What does this FeoA family protein surface ask of an antibody?

The target here is a FeoA family protein from Halanaerobium, and the sequence used may be one domain of it. The site poses a mixed chemical problem. Part of it is greasy, with leucines, an alanine and a proline close together on helices. Right beside that lie strands and loops carrying arginines, lysines and glutamates. A binder has to bury nonpolar side chains against the first part while answering charges and exposed backbone on the second. The binder is an antibody Fv, with its heavy chain called HC and its light chain LC. All structures and all binding outcomes below were computed; none was measured.

Target sequence: MQLQKKLSLKNIPENSEAEILYVPEHSLLAPLGLRKGKKIKILSSQAWNGPLVVEIEGRQIALAKDIAKDILVRHEVLTHAAI

Starting Fv sequence: VH: QVQLPESGPRLVKPSETLSLTCSVSGESITASNVAWTWIRQHPGKGLEWIGNITHGIGVNYSPSLKTRLTISIDTSKNQFYLRLNSATAADTAVYYCARIKGIPLPSGGTVYVIDVWGQGTTVTVSS VL: DIVMTQSPLSLPVTPGEPASISCRSSQSLLGSDGNTYLDWYLQKPGQSPQLLIYLVSNRFSGVPDRFSGSGSGTYFTLKISRVEAEDVGVYYCMQSLDGSWTFGQGTKVEIK

Structure prediction before any mutation:
Amino acid sequence: MQLQKKLSLKNIPENSEAEILYVPEHSLLAPLGLRKGKKIKILSSQAWNGPLVVEIEGRQIALAKDIAKDILVRHEVLTHAAI
Amino acid sequence: QVQLPESGPRLVKPSETLSLTCSVSGESITASNVAWTWIRQHPGKGLEWIGNITHGIGVNYSPSLKTRLTISIDTSKNQFYLRLNSATAADTAVYYCARIKGIPLPSGGTVYVIDVWGQGTTVTVSS
Amino acid sequence: DIVMTQSPLSLPVTPGEPASISCRSSQSLLGSDGNTYLDWYLQKPGQSPQLLIYLVSNRFSGVPDRFSGSGSGTYFTLKISRVEAEDVGVYYCMQSLDGSWTFGQGTKVEIK
Repeated sequence: MQLQKKLSLKNIPENSEAEILYVPEHSLLAPLGLRKGKKIKILSSQAWNGPLVVEIEGRQIALAKDIAKDILVRHEVLTHAAI
Repeated sequence: QVQLPESGPRLVKPSETLSLTCSVSGESITASNVAWTWIRQHPGKGLEWIGNITHGIGVNYSPSLKTRLTISIDTSKNQFYLRLNSATAADTAVYYCARIKGIPLPSGGTVYVIDVWGQGTTVTVSS
Repeated sequence: DIVMTQSPLSLPVTPGEPASISCRSSQSLLGSDGNTYLDWYLQKPGQSPQLLIYLVSNRFSGVPDRFSGSGSGTYFTLKISRVEAEDVGVYYCMQSLDGSWTFGQGTKVEIK
């Protein structure tokens, strides 16, 4: 059984997929393709303050991590067969 | 009044880098609620989006160009740039820089449109 | 990429008569927020493009009310109720649903 968790995009591990649940309404994220309901994959998430590199709609984009922290996603977390 | 003149060499040789500058006047390039974009128009064809950049947020490239394309901002000069490496004749076009602006909706959301365009500059890639 | 297909590609018009341009997308332009992300631009001869209509039917500031847009899903129409000489140029539909914005091929409107 898989559990889905609402998380900040900044904290999603590399090679993980997520679905965007919320983007700030005053943000310029729509021109990057970041809208509610879109599927997104984390390609690179270095521990340093470099950008988060993501794949969305077959495009790779670089996103500032302090912007990514305000984007909420639904992400599959580690699961077990119990609950 | 926002104006977006494009500048750069009008003739580029094949395999060289196509480099253009958009000089933003009448507004700070770091203004909130705006992003900056490059769009081109091939001879006898329609418009093709190239990419966009928002200061402090991110950059987005057309998939067909992403391996050759760099878009960047220099806030001190109030300019943003297009670099397209390894130019070919297929890159011959009129190049526009433009502003993406948020329009508030009655519903409380925001839609983003291209509301200001530069005059365009023709770049020919030819030996 | 979402493919935008316009019809017709050339539209000769007589001033005072209506004109209609269609645009079809390869997939629905309806977003999860309920908005439909279809815009119309006009490029007059010798000029840069200018925004006419956003989100299917909203006229941009300064656009005359003889321009109207309609449609949903994958099929959209721009109408000019009474064409004027200043309306000549190339009309483009454009989708802004995904981050890879794509334009139609353009419809050239000219006085016959």

Residues are numbered sequentially along each chain as shown, not by an antibody numbering scheme.

In the starting model, HC CDR2 did much of the work. Ile57 and Val59 paired backbone to backbone with target Ala64 and Ala62, Thr54 lay against target Leu28, and Asn60 reached target Pro31, Leu32, Arg59 and Ile61. HC Tyr112, in CDR3, covered target Leu28, Ala30 and Pro31. On the LC side, the backbones of Ser96 and Leu97 hydrogen-bonded to target Arg35, while Asp98 sat uncomfortably near target Glu57, a like charge. This was the first baseline, and each mutant below was compared with the best design so far.

The first mutant combined HC I57F, HC T110R and LC S100W, and together they were expected to hurt. The baseline stayed. HC Ile57, in CDR2, had paired with the backbone of target Ala64 and packed on target Ile67; HC Thr110 (CDR3) and LC Ser100 (CDR3) had only grazed target Glu25 and Arg59. The model could not place the mutant reliably, so its new contacts are unknown. All three mutations added bulk, which may have been hard to fit, but the blame cannot be divided among them.

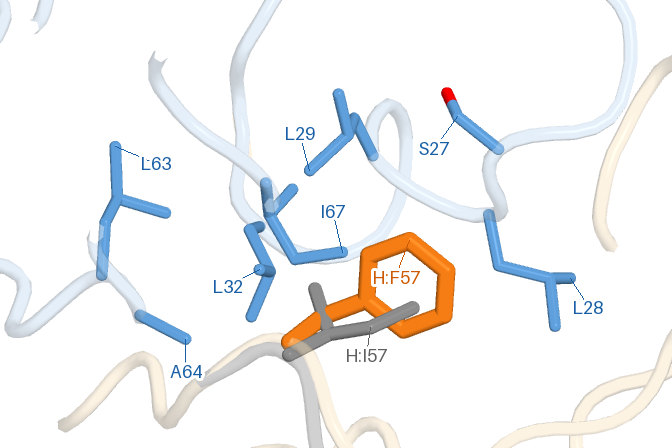
HC I57F near target Leu28, Leu32, Ala64 and Ile67, with the old side chain in gray, the new one in orange and the target's residues in blue. Each close-up shows one of several predicted models, with close polar atoms joined by dashes; the text follows the consensus of the predictions, so the two can differ.

The next mutant carried HC I57G alone, and it was computed to be strongly unfavorable, so the baseline was kept. Glycine has no side chain to replace the isoleucine that had packed on target Ile67. Losing that nonpolar surface is a likely reason for the drop, though no trustworthy pose came out of the prediction to show what else changed.

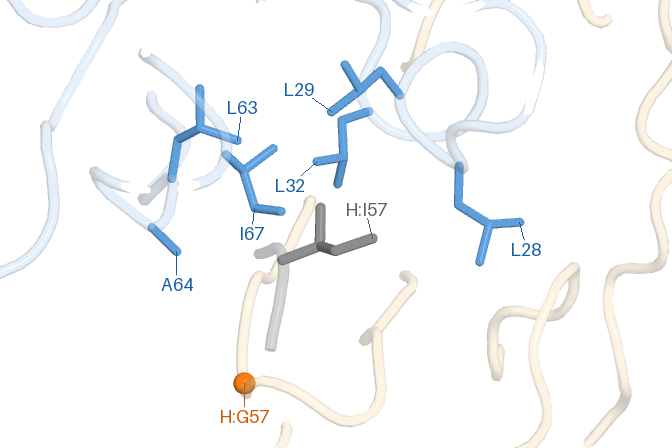
HC I57G laid onto the earlier design's pose, with target Leu28, Leu32, Ala64 and Ile67.

HC I57W went to the opposite extreme at the same position. It was expected to hurt, though less severely than glycine, and the baseline was not replaced. Tryptophan is nonpolar enough for the neighborhood of target Ile67, but it is much larger than isoleucine. Its size probably made it a poor fit; again the predicted placement was too uncertain to read contacts from.

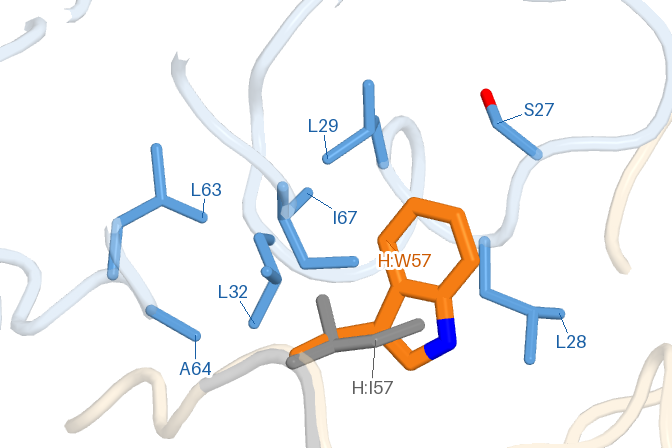
HC I57W near target Leu28, Leu32, Ala64 and Ile67.

Another triple mutant joined HC N33R, HC G58A and LC G99N. It was computed to be strongly unfavorable, and the baseline carried on. HC Asn33 (CDR1) had brushed target Leu28, and HC Gly58 (CDR2) had touched target Leu32 and Ala62 only lightly. LC Gly99, in CDR3, had made a firmer contact, a hydrogen bond from its backbone to target Glu57. One possible factor is the new arginine's charge beside a leucine, but with three mutations at once and no settled pose, the cause stays open.

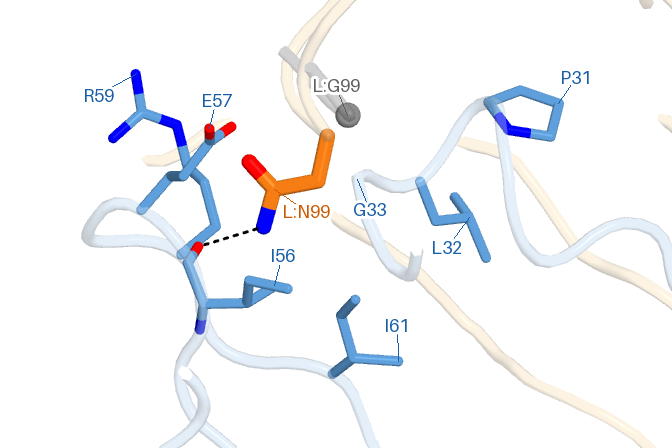
LC G99N near target Pro31, Gly33, Glu57 and Arg59.

In HC Y112D, a CDR3 aromatic became an acid. This mutation was expected to hurt badly, and the baseline was unchanged. Tyr112 had spread over target Leu28, Ala30 and Pro31, a nonpolar patch. Aspartate is smaller and charged, so it likely could not replace that cover. The mutant's own position against the target was not predicted with any confidence.

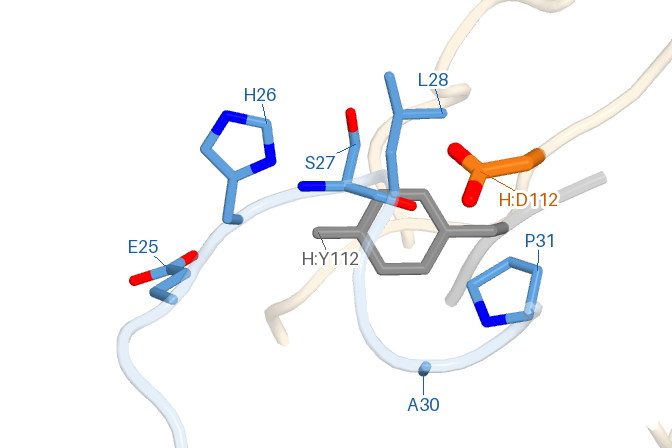
HC Y112D near target Leu28, Ala30 and Pro31.

LC L97F, in CDR3, was computed to be neither favorable nor unfavorable, so the baseline stayed in place. The backbone of residue 97 kept its hydrogen bond to target Arg35 and added one to target Lys38. Meanwhile LC Tyr37, in CDR1, lost its hydrogen bond to Arg35. The gain and the loss may have roughly cancelled. Since this position worked mainly through its backbone, a change of side chain had little to disrupt directly.

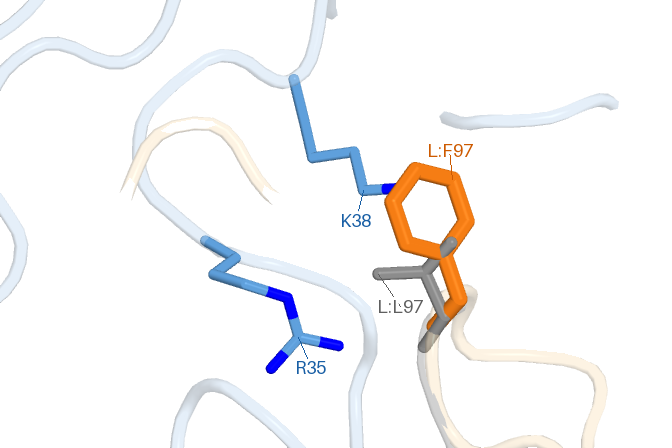
LC L97F near target Arg35 and Lys38.

HC N60G removed a busy CDR2 side chain, yet no real change was expected, and the baseline was retained. Asn60 had hydrogen-bonded to the backbone of target Pro31 and to target Arg59, and had packed on target Leu32 and Ile61. Gly60 only skimmed target Leu32 and Gln60. Elsewhere, HC Lys66 gained a hydrogen bond to the backbone of target Gly58, and LC Trp101 came to rest on target Pro31. Those new contacts may have made up for the lost ones, so a long list of contacts did not by itself make the asparagine indispensable.

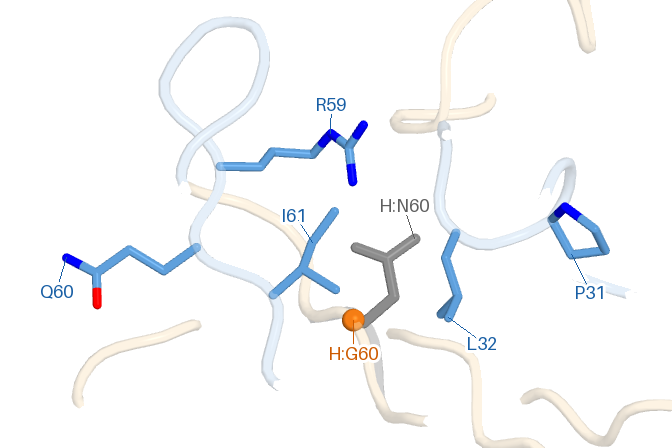
HC N60G near target Pro31, Leu32, Arg59 and Ile61.

LC G99H tested the CDR3 glycine on its own. It was computed to be strongly unfavorable, and the baseline held. Gly99 had used its backbone to hydrogen-bond with target Glu57. Histidine brings a sizable ring where there had been no side chain, and a lack of room is a reasonable inference, but the model gave no dependable pose to confirm it.

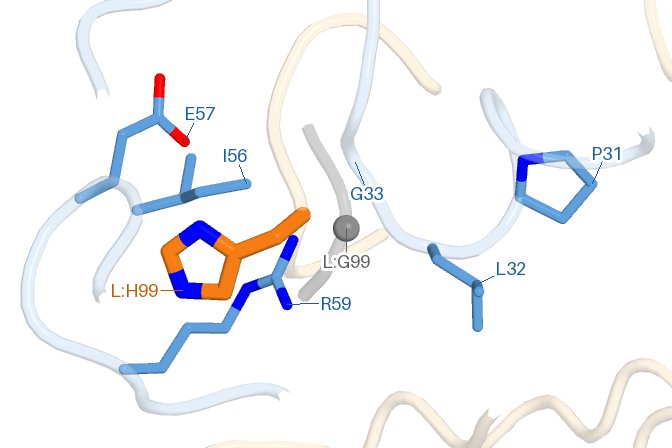
LC G99H near target Pro31, Gly33, Glu57 and Arg59.

HC I57V returned to the CDR2 position already tried with phenylalanine, glycine and tryptophan. This time the expected effect was negligible, and the baseline remained. Val57 kept both the backbone pairing with target Ala64 and the packing on target Ile67. Valine is slightly smaller than isoleucine but equally nonpolar, which probably explains why it was tolerated.

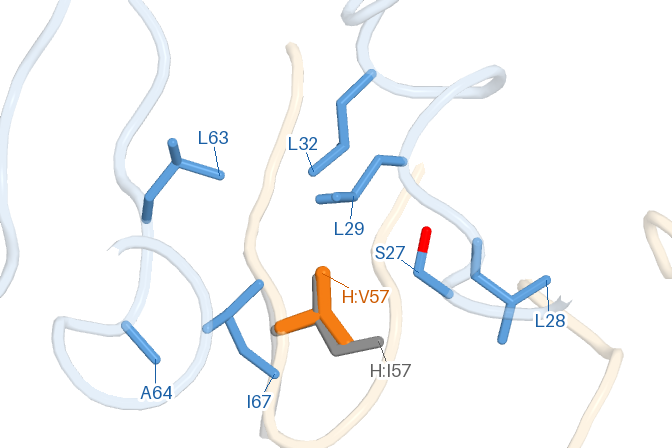
HC I57V near target Leu28, Leu32, Ala64 and Ile67.

HC I100V made a similar trim in CDR3, and it too was computed to be about neutral. The baseline was kept. Ile100 had packed on target Pro31, while the shorter Val100 merely grazed it. HC Ala35 now lay on Pro31 and HC Ile57 reached target Leu32, but HC Val59 lost its backbone pairing with target Ala62. These shifts may have balanced out.

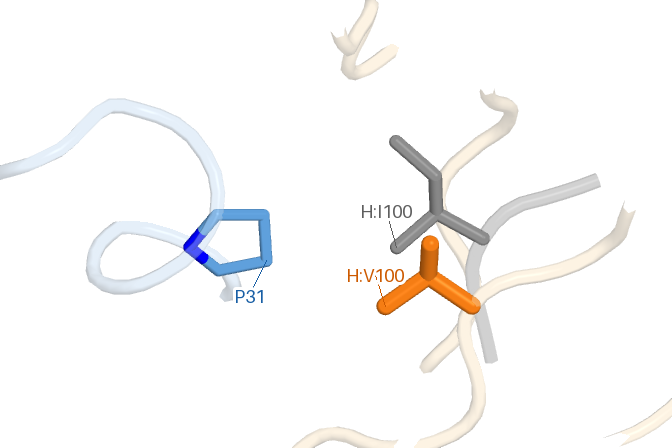
HC I100V near target Pro31.

HC T54V swapped a CDR2 hydroxyl for a methyl group, and it was expected to help. This mutant became the new baseline. Thr54 had packed only on target Leu28; Val54 packed on both Leu28 and Leu32. HC Ile57 also reached Leu32, and the backbone of LC Leu97 gained a hydrogen bond to target Lys38. Against that, HC Val59 lost its backbone bond to target Ala62 and HC Asn60 its packing on target Ile61. A less polar side chain of nearly the same size likely suited the two leucines better.

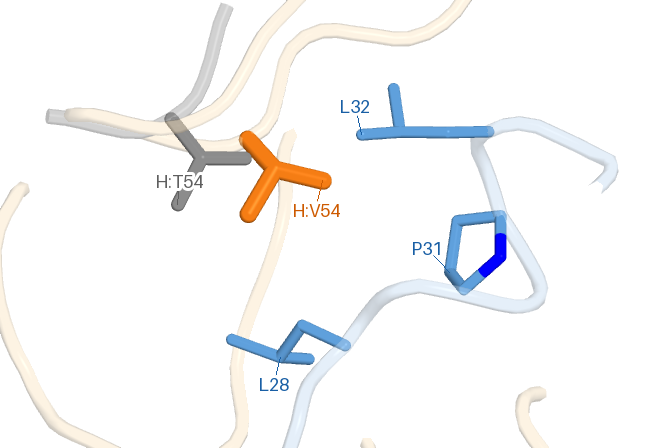
HC T54V near target Leu28, Pro31 and Leu32.

The following mutant changed three LC residues: S32D and D33Q in CDR1, and S100Y in CDR3. Together they were expected to hurt, so the T54V design stayed the baseline. Ser32 had hydrogen-bonded to the backbone of target Lys36, whereas Asp32 only skimmed target Leu21, Glu25 and Lys36. Gln33 gained a hydrogen bond to target Tyr22 and packing on Tyr22 and Glu25, and Tyr100 gained a hydrogen bond to target Glu57. By contacts alone this looks like a fair trade, so they do not explain the result. Placing Asp32 near the like-charged Glu25 may have been one cost.

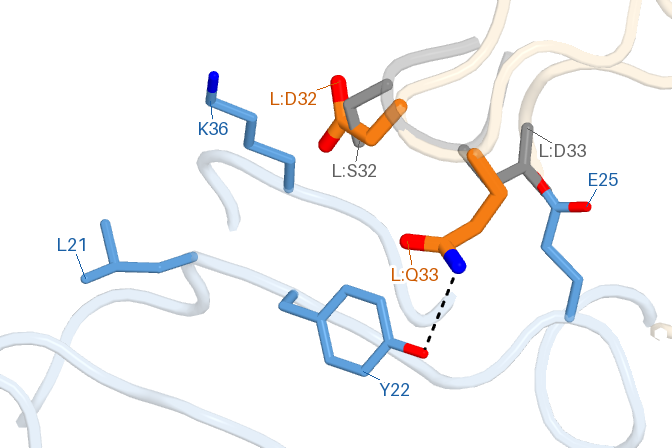
LC S32D and D33Q near target Leu21, Tyr22, Glu25 and Lys36, with the old binder laid onto the new pose.

HC A35L enlarged a small CDR1 side chain. It was computed to be favorable and became the new baseline. Ala35 had barely met target Leu28, but Leu35 packed on target Pro31 and Leu32. The whole pose shifted as well. HC Trp49 came to pack on target Arg59, HC Val59 recovered its pairing with target Ala62, and HC Asn60 again packed on target Ile61. In exchange, HC Asn52 and Asn60 lost their hydrogen bonds to the backbone of Pro31, and HC Ile57 its contact with Leu32. The larger nonpolar side chain is a plausible source of the gain, though the shift makes its share hard to separate.

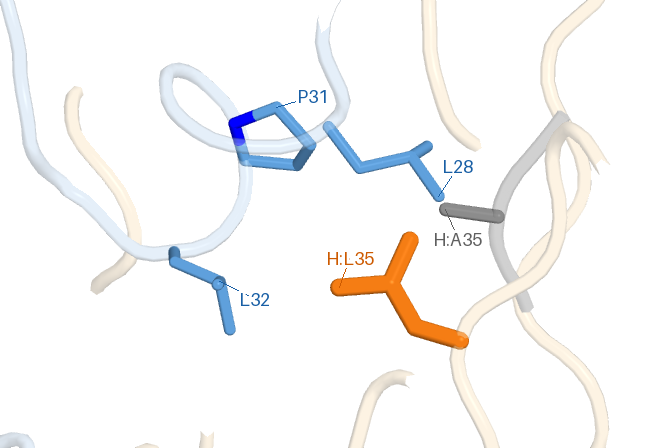
HC A35L near target Leu28, Pro31 and Leu32.

HC A31S, also in CDR1, was expected to make no appreciable difference, and the baseline stayed put. Neither alanine nor serine held a steady contact with the target at this position. A small change away from the interface would be expected to matter little.

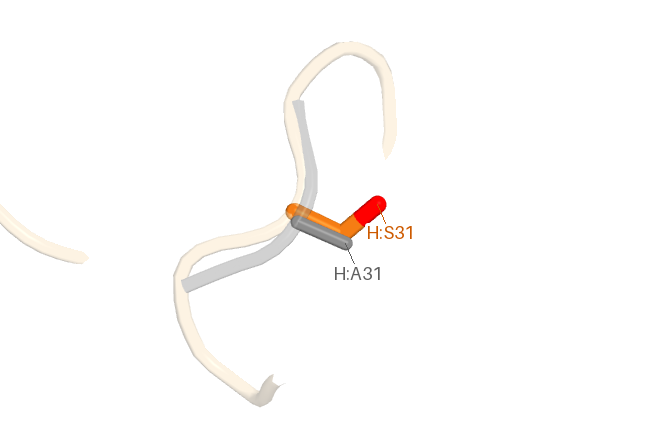
HC A31S, with no target residue close enough to be drawn.

The next mutant brought together HC S32K in CDR1, HC V59T in CDR2 and LC S32W in CDR1. As a set they were computed to be favorable, and the set was carried forward as the new baseline. HC Lys32, like the serine before it, had no steady target contact. HC Thr59 kept the same backbone pairing with target Ala62 that Val59 had made. LC Ser32 had no lasting contact in this baseline, and Trp32 only touched target Lys36 lightly. The contacts do not account for the improvement, and no single mutation can claim it.

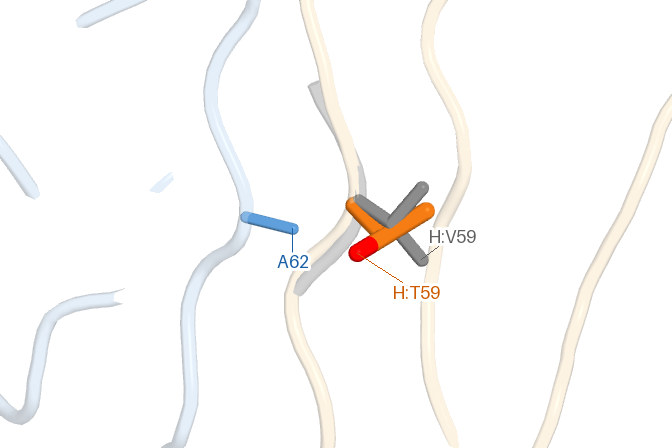
HC V59T near target Ala62.

Another triple mutant paired HC Y61N (CDR2) and HC G108N (CDR3) with LC D98G (CDR3). It was expected to hurt badly, and the baseline was left alone. HC residue 61 kept its backbone pairing with target Gln60, and HC residue 108 still only grazed target His26. LC Asp98 was different. In this baseline it formed salt bridges with target Arg35 and Lys38, packed on both, and hydrogen-bonded through its backbone to target Arg59; Gly98 held no steady contact. Losing a negative charge between two positive ones is the likeliest reason, although D98G was not tested alone.

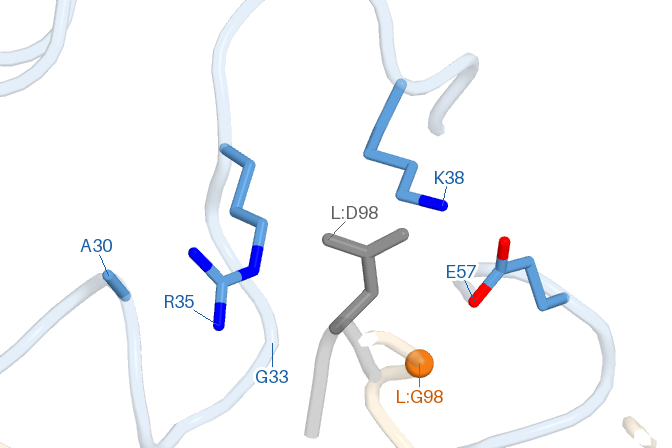
LC D98G near target Gly33, Arg35, Lys38 and Glu57.

The best design was therefore the one carrying HC S32K, A35L, T54V and V59T with LC S32W. It was computed to be far more favorable than the starting Fv, and its predicted interface was a confident one.

Final Fv sequence: VH: QVQLPESGPRLVKPSETLSLTCSVSGESITAKNVLWTWIRQHPGKGLEWIGNIVHGIGTNYSPSLKTRLTISIDTSKNQFYLRLNSATAADTAVYYCARIKGIPLPSGGTVYVIDVWGQGTTVTVSS VL: DIVMTQSPLSLPVTPGEPASISCRSSQSLLGWDGNTYLDWYLQKPGQSPQLLIYLVSNRFSGVPDRFSGSGSGTYFTLKISRVEAEDVGVYYCMQSLDGSWTFGQGTKVEIK

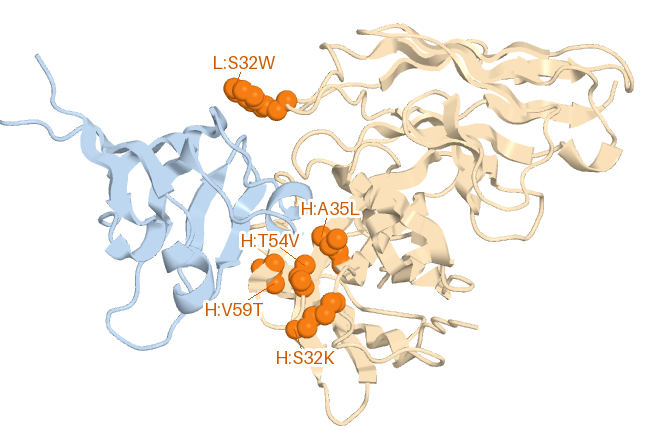
The whole final complex, with the target in pale blue, the binder in pale orange and the side chains that differ from the start as orange spheres.

What did the predictions favor at this site? First, nonpolar side chains of the right size over target Leu28, Pro31 and Leu32: leucine at HC 35, valine at HC 54 and an aromatic at HC 112, where aspartate was strongly disfavored. HC 57 favored a mid-sized aliphatic residue. Isoleucine and valine were equivalent, glycine was too little, and tryptophan appeared too much.

Second, the charged rim favored matching charges. An acid at LC 98 answered target Arg35 and Lys38, and HC Lys66 formed a salt bridge with target Glu55. Removing the acid is best avoided, with the caution that its loss was only seen alongside two other mutations. LC 99 favored glycine: histidine alone was strongly unfavorable, and asparagine fared no better in a combination.

Third, the backbone pairing of HC 57, 59 and 61 with target Ala64, Ala62 and Gln60 ran through the final interface and is worth preserving. HC Asn60 contacted target Leu32, Arg59 and Ile61 there, but glycine was tolerated in the starting design, so it looks useful rather than essential. The benefit of HC Lys32, HC Thr59 and LC Trp32 is best treated as belonging to the set until each is tested alone.